Engineer: The target is the nitrate/nitrite transporter NrtS from Cyanophyceae.

Target sequence: MESVKEYLSSLTDSELRPTALRVALVVGSILFTINHGWALTQGQMSRDRWMAASMTYIVPYMVNVHGQYISRTRR

Starting minibinder sequence: SMAAFAEYLKILNEFEQSLQKRVMKKFHALMAKKAKEGKKLSDGEEFGDFLEVILEEFLIVATGAGDGPASKEDEKHLAKLAALNPEVVALL

Here is the predicted structure of the unmutated complex.
Amino acid sequence: MESVKEYLSSLTDSELRPTALRVALVVGSILFTINHGWALTQGQMSRDRWMAASMTYIVPYMVNVHGQYISRTRR
Amino acid sequence: SMAAFAEYLKILNEFEQSLQKRVMKKFHALMAKKAKEGKKLSDGEEFGDFLEVILEEFLIVATGAGDGPASKEDEKHLAKLAALNPEVVALL
Repeated sequence: MESVKEYLSSLTDSELRPTALRVALVVGSILFTINHGWALTQGQMSRDRWMAASMTYIVPYMVNVHGQYISRTRR
Repeated sequence: SMAAFAEYLKILNEFEQSLQKRVMKKFHALMAKKAKEGKKLSDGEEFGDFLEVILEEFLIVATGAGDGPASKEDEKHLAKLAALNPEVVALL
């Protein structure tokens, strides 16, 4: 449980956060455009689709933190 | 390299879509259960539950706790994303 808590705390770690945010914004914006851009321009964004769109930014953030975390802990 | 970035985007999109399917299913089931129990949630409370489901499903993949074929494919994708991560970070 403590290793899970340490892993979870890495999501907000000030050392990891700037890189994770930069990657999430760039990559998330590209994927948002690909996956939701047409629906947005047609006014077809349902509540569920907006929640999915939020994942398009949240998931890359977590993936980047994960990648940084395992790279750091392998030492 | 731009090839590594393109591969990262492809794998990330596949990983996210797989995860989204499970997250949305569990989230809708959770909301239905709370509605049957007579619980009323604010928009913020609802989104908080959504984030929790996202984190739970991500951690299942990240820790290797899942045993279904979709979860095992997601583990492979996450490992590839982690391997590509330094190159993508350096590019951005």

Analyst: All structures and binding outcomes here are computed predictions, not measurements.

Engineer: What do the binder substitutions L12Q and A82M do together?

Analyst: Predicted affinity stays about the same, so the starting design remains the reference. In binder helix 1, Q12 keeps leucine's contacts with target L31 and P60 but loses V27. In helix 3, A82 only grazed target H66 and G67, whereas M82 rests against both, plus V63 and I70. Binder E16 also loses its hydrogen bonds to target T56. Gains and losses may cancel.

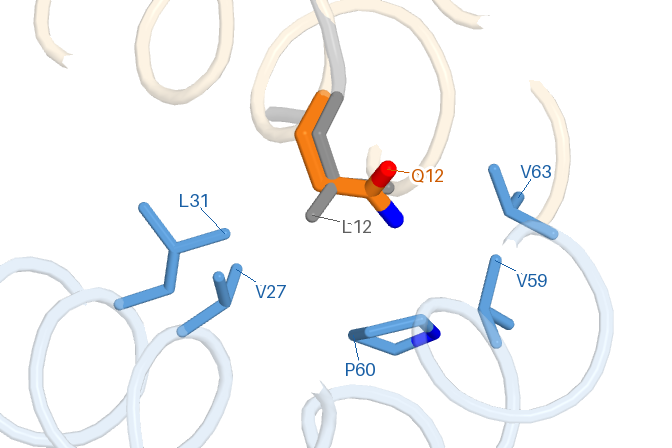
L12Q near target V27, L31 and P60, with the old side chain gray, the new one orange and target residues blue. Only one of the repeated predictions is pictured each time, with dashes for its possible hydrogen bonds; the text counts only contacts that most of the models share.

Engineer: How about E16L with F58Y?

Analyst: Computed binding goes up, and this mutant becomes the reference. In helix 1, L16 gives up glutamate's hydrogen bonds to target T56 but still touches T56 and V59 and adds M55. Leucine plausibly suits that largely nonpolar patch better than a charge does. In helix 2, Y58 keeps phenylalanine's packing against target Y7 and M62, loses V63 and H66, and hydrogen-bonds to Y7 and the M62 backbone. Either substitution could be responsible.

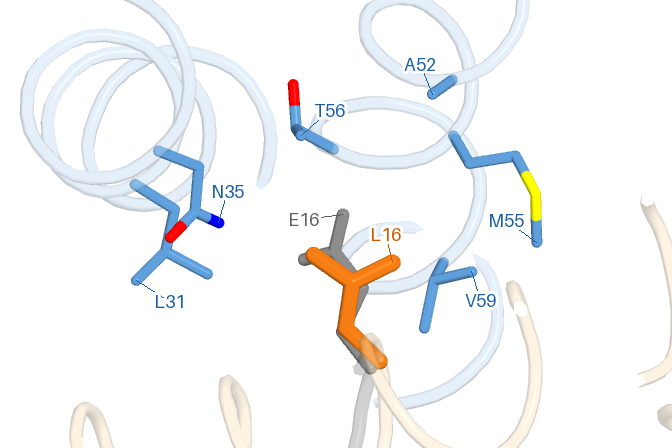
E16L beside target M55, T56 and V59.

Engineer: What about L92F, in the binder's terminal loop?

Analyst: Predicted affinity decreases. Phenylalanine retains leucine's contacts with target V23 and V26 and adds R22, so lost contacts don't explain it. The rigid ring may simply fit this spot less well.

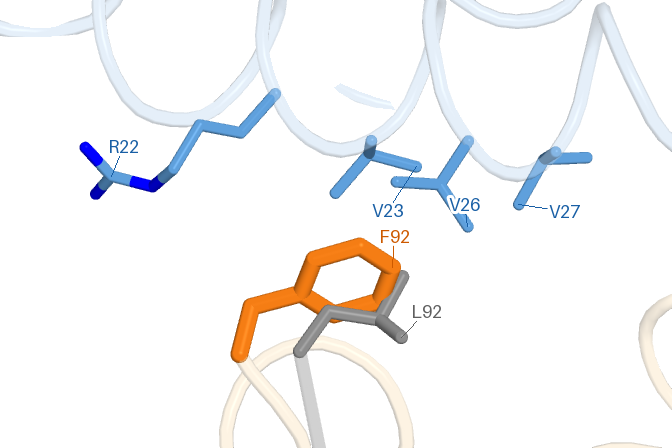
L92F with target R22, V23 and V26.

Engineer: And L9R in helix 1?

Analyst: Computed binding is essentially unchanged, and L9 stays. Leucine lies against target V27 and I30, while arginine contacts I34 instead. Its long hydrocarbon stem may replace enough of the lost packing.

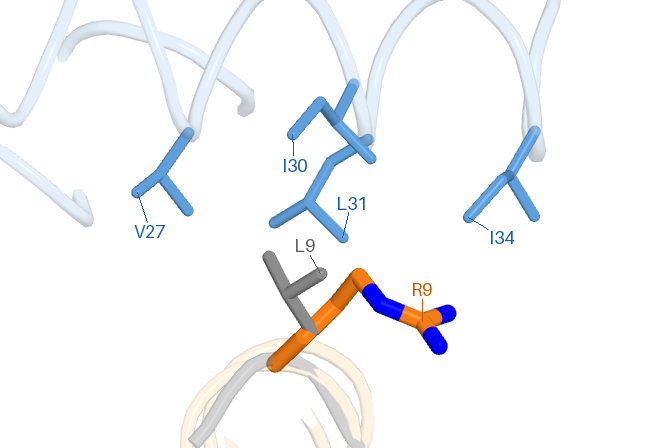
L9R near target V27, I30 and I34.

Engineer: Does L81M in helix 3 change anything?

Analyst: Predicted affinity holds about level, so the reference stands. Both side chains touch target V63, and methionine appears to do the same nonpolar job as leucine.

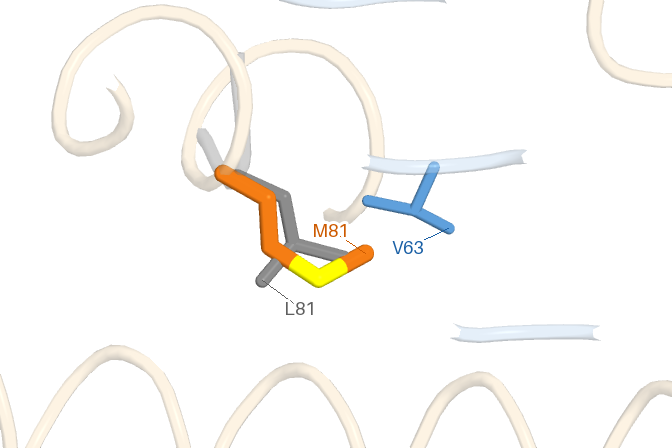
L81M next to target V63.

Engineer: What happens with N85S, a turn further along?

Analyst: There is no appreciable change in computed binding, and N85 is kept. Serine preserves the hydrogen bond to target N64 while dropping asparagine's contact with G67, which suggests that a smaller polar group is enough here.

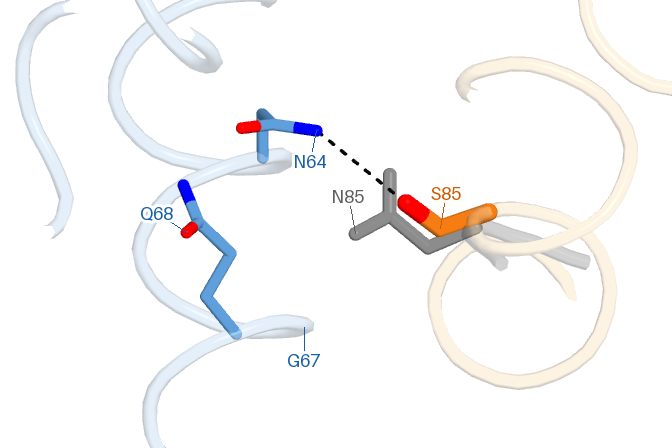
N85S with target N64, G67 and Q68.

Engineer: Suppose L9F is paired with L59Y.

Analyst: That pair is predicted to destabilize the complex. F9 keeps target I30 and trades V27 for L31 and I34. In helix 2, Y59 keeps target Y7 and trades L8 for V4. Binder Y58 also loses its hydrogen bond to target Y7. The larger rings may disturb their neighbours, though their effects can't be separated.

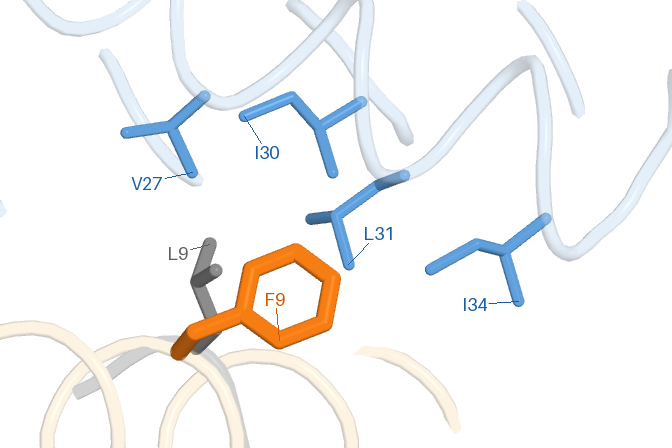
L9F among target V27, I30, L31 and I34.

Engineer: How does a mutant with F5L, L12M, L55Y and T63Y fare?

Analyst: Computed binding goes down. In helix 1, L5 loses phenylalanine's hold on target V27 and I30, while M12 keeps leucine's partners. In helix 2, Y55 leaves target L8 and only brushes L11 and M62. Y63 reaches target S3 and V4, where threonine had no lasting contact. The new contacts may not repay the lost nonpolar packing.

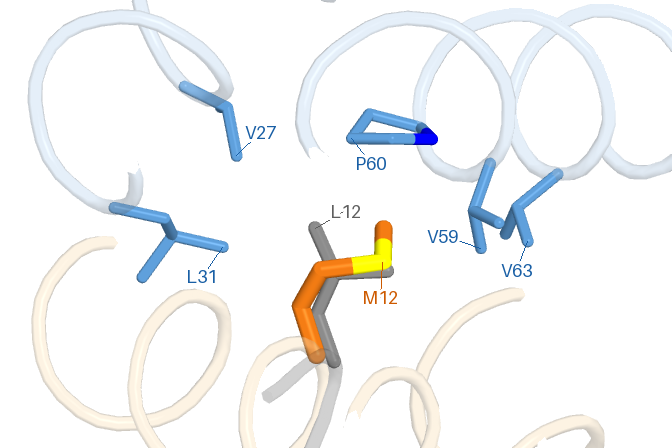
L12M near target L31, P60 and V63.

Engineer: What about two leucine-to-isoleucine substitutions, L16I and L81I?

Analyst: Predicted affinity decreases. I16 keeps target V59 and gains P60 but loses M55 and T56, whereas I81 still meets target V63. Isoleucine branches closer to the backbone, which may spoil the fit at binder position 16, but neither substitution is tested alone.

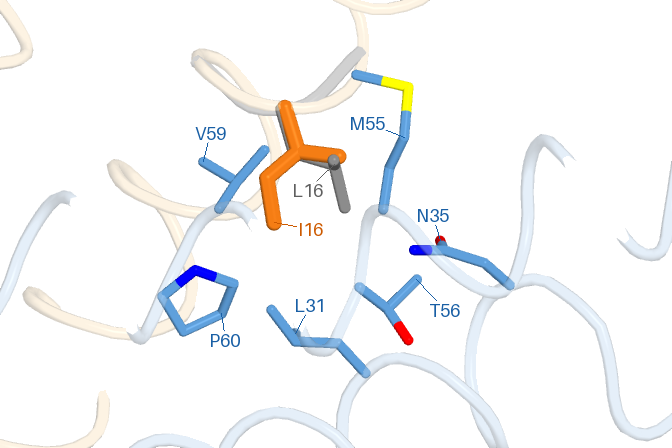
L16I beside target M55, T56, V59 and P60.

Engineer: And L9K with I54L?

Analyst: Computed binding stays much the same, so neither is adopted. K9 retains target I30 but loses V27. In helix 2, L54 keeps target M55 and I58 and adds M62. As with arginine, binder position 9 seems to tolerate a long, positively charged side chain.

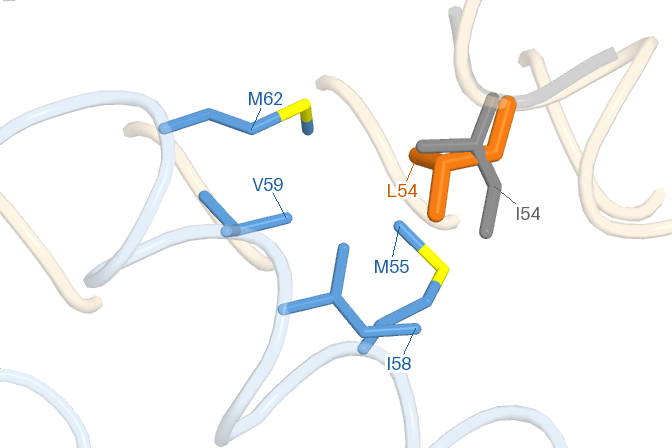
I54L with target M55, I58 and M62.

Engineer: What comes of N13S plus L92Y?

Analyst: Predicted affinity decreases sharply. In helix 1, N13 lay against target L31 and hydrogen-bonded to N35; the shorter serine loses that bond and scarcely reaches L31. Y92 keeps target V26 but exchanges V23 for R22. Both may contribute, given the missing bond and the earlier result for a ring at binder position 92.

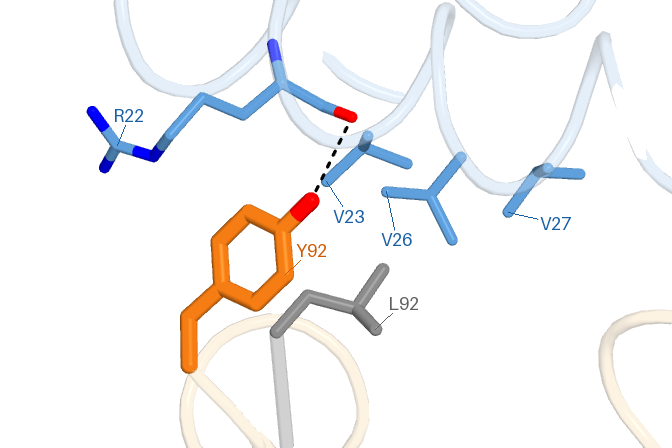
L92Y near target R22, V23 and V26.

Engineer: Take N13E, Q20L, M24N and I54E together.

Analyst: They are predicted to destabilize the complex greatly. Along helix 1, E13 still bonds to target N35 but loses L31, L20 keeps target A52 but loses M55, and N24 lets go of target D48. E54 loses isoleucine's packing against target M55 and I58. A carboxylate facing that nonpolar surface is probably costly, though it is only one suspect.

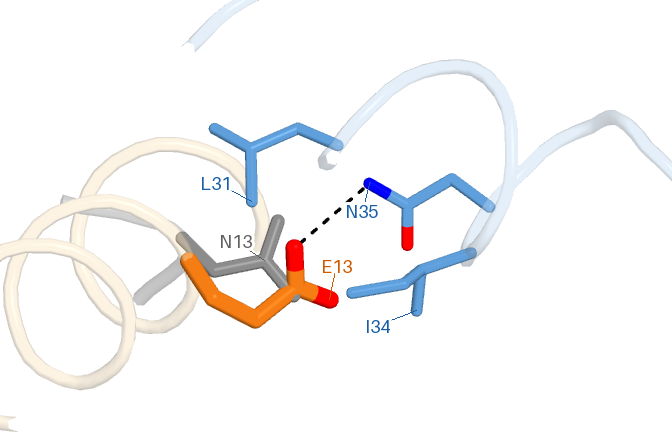
N13E beside target L31, I34 and N35.

Engineer: What does A82M do by itself?

Analyst: Computed binding goes up, and M82 joins L16 and Y58 in the reference. Where alanine hardly reached target H66 and G67, methionine spreads across V63, H66, G67 and I70, probably filling unused space. Binder Y58 also switches a hydrogen bond from target Y7 to H66. L12Q may have masked this benefit earlier, although the reference differed then.

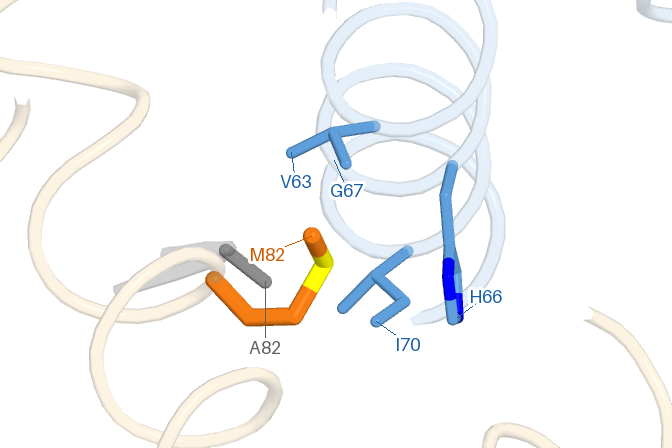
A82M with target V63, H66, G67 and I70.

Engineer: How about A3P, Q17L, K36E and I54V?

Analyst: Predicted affinity increases, and all four pass into the reference. In helix 1, positions 3 and 36 have no persistent target contact before or after, and position 17 only skims target N35 either way. V54 keeps target M55 but loses I58 and M62, while binder F47 picks up target M51 and binder L51 picks up target I58. Helix 2 may settle differently, but the contacts don't clearly explain the gain.

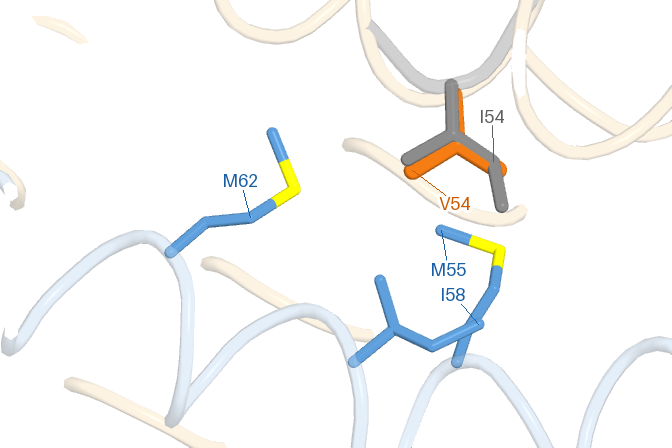
I54V near target M55, I58 and M62.

Engineer: What is the effect of N13P, L19E, D43L and A62K?

Analyst: Computed binding goes down steeply. P13 still touches target L31 but loses the N35 hydrogen bond, and proline may distort helix 1. E19 loses most of leucine's contact with target M55. In helix 2, L43 cannot form aspartate's salt bridge to target R47. K62 gains packing against target Y7 and H66, which apparently fails to compensate.

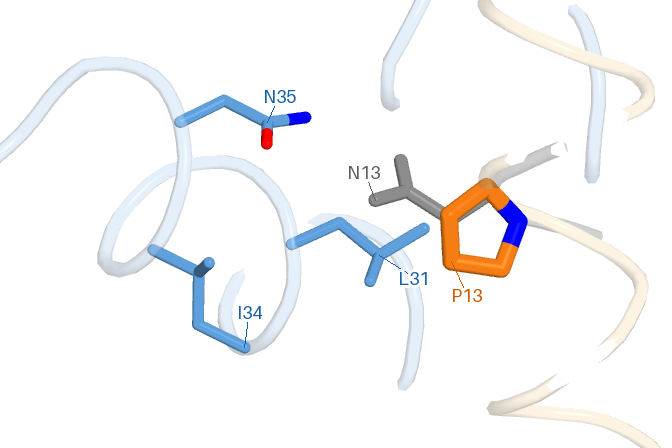
N13P with target L31, I34 and N35.

Engineer: And Q20H alone?

Analyst: It is predicted to destabilize the complex. Histidine touches target A52 and M55 just as glutamine did, so the local contacts give no clear reason. Elsewhere, binder M24 gains target M51 while binder F47 loses it, and binder L59 loses target V4, hinting at a shifted fit.

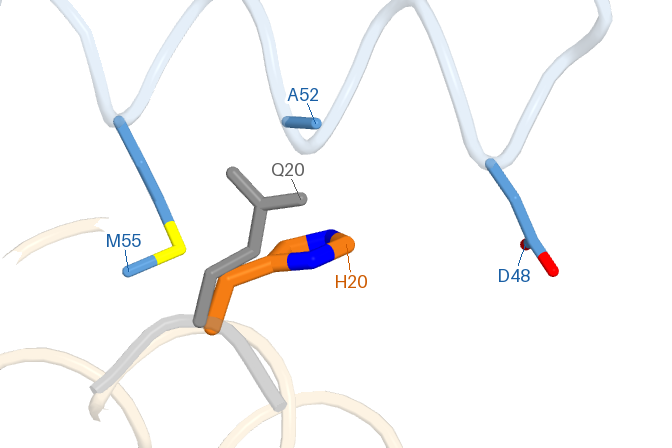
Q20H beside target D48, A52 and M55.

Engineer: What about L16K, V23L, E46F and L92A?

Analyst: There is a large decrease in predicted affinity. K16 keeps leucine's partners and adds hydrogen bonds to target T56 and the A52 backbone, but returns a charge to that nonpolar patch. In helix 2, F46 replaces the salt bridge to target R47 with packing against R47 and M51. L23 and A92 retain the previous contacts. Burying a charge and losing an ion pair are plausible causes, neither isolated.

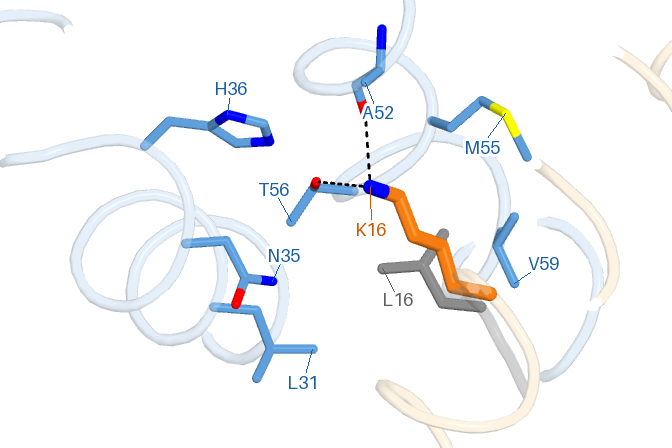
L16K near target A52, M55, T56 and V59.

Engineer: How do F15P, H28N, D43I and L51Y turn out?

Analyst: Computed binding goes down. P15 loses phenylalanine's contact with target V59 and may strain helix 1. N28 loses histidine's hydrogen bond to target D48, and I43 forfeits the salt bridge to target R47. In helix 2, Y51 keeps target I58 and adds M62, seemingly too little to offset those losses.

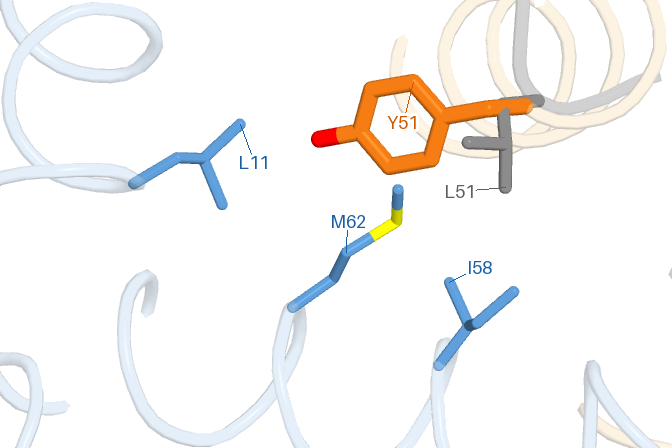
L51Y with target L11, I58 and M62.

Engineer: Which design is best overall?

Analyst: The one carrying A3P, E16L, Q17L, K36E, I54V, F58Y and A82M. Its predicted binding is far better than the starting design's, and its interface is modelled with confidence.

Final sequence: SMPAFAEYLKILNEFLLSLQKRVMKKFHALMAKKAEEGKKLSDGEEFGDFLEVVLEEYLIVATGAGDGPASKEDEKHLAKLMALNPEVVALL

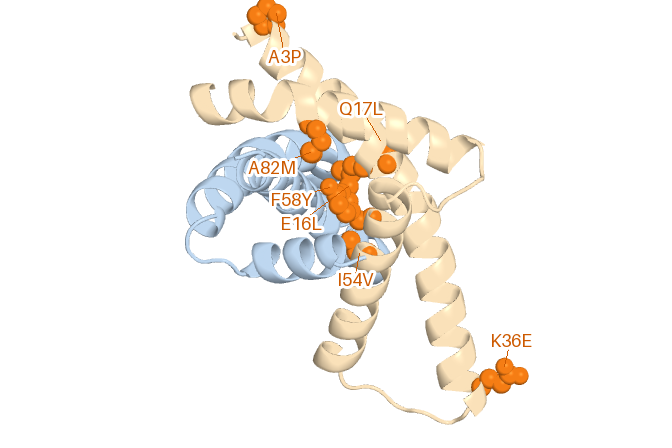
The whole final complex, with the target pale blue, the binder pale orange and side chains that differ from the start as orange spheres.

Engineer: So what does this target want from a binder?

Analyst: The predictions favor broad nonpolar coverage of its helices, with a few polar partners. The clearest single lesson is methionine at binder position 82, long enough to span target V63, H66, G67 and I70. Leucine at 16, facing target M55, T56 and V59, is favored jointly with tyrosine at 58, beside target Y7, M62 and H66. Binder L19, V23, F50 and an aliphatic residue at 54 surround target M55, while binder F5 and L92 cover the stretch from target V23 to I30.

For polar contacts, the favored design pairs binder N13 with target N35, binder H28 with target D48, and the acidic binder D43 and E46 with target R47. Mutants that break these have weaker predicted binding, though always with other substitutions present. There is some latitude at binder position 9 for arginine or lysine, at 81 for methionine and at 85 for serine.

Single substitutions in the binder argue against phenylalanine at 92 and histidine at 20. Less directly, the predictions for combined substitutions disfavor charges at 16, 19 and 54, isoleucine at 16, and proline at 13 or 15, in the body of helix 1.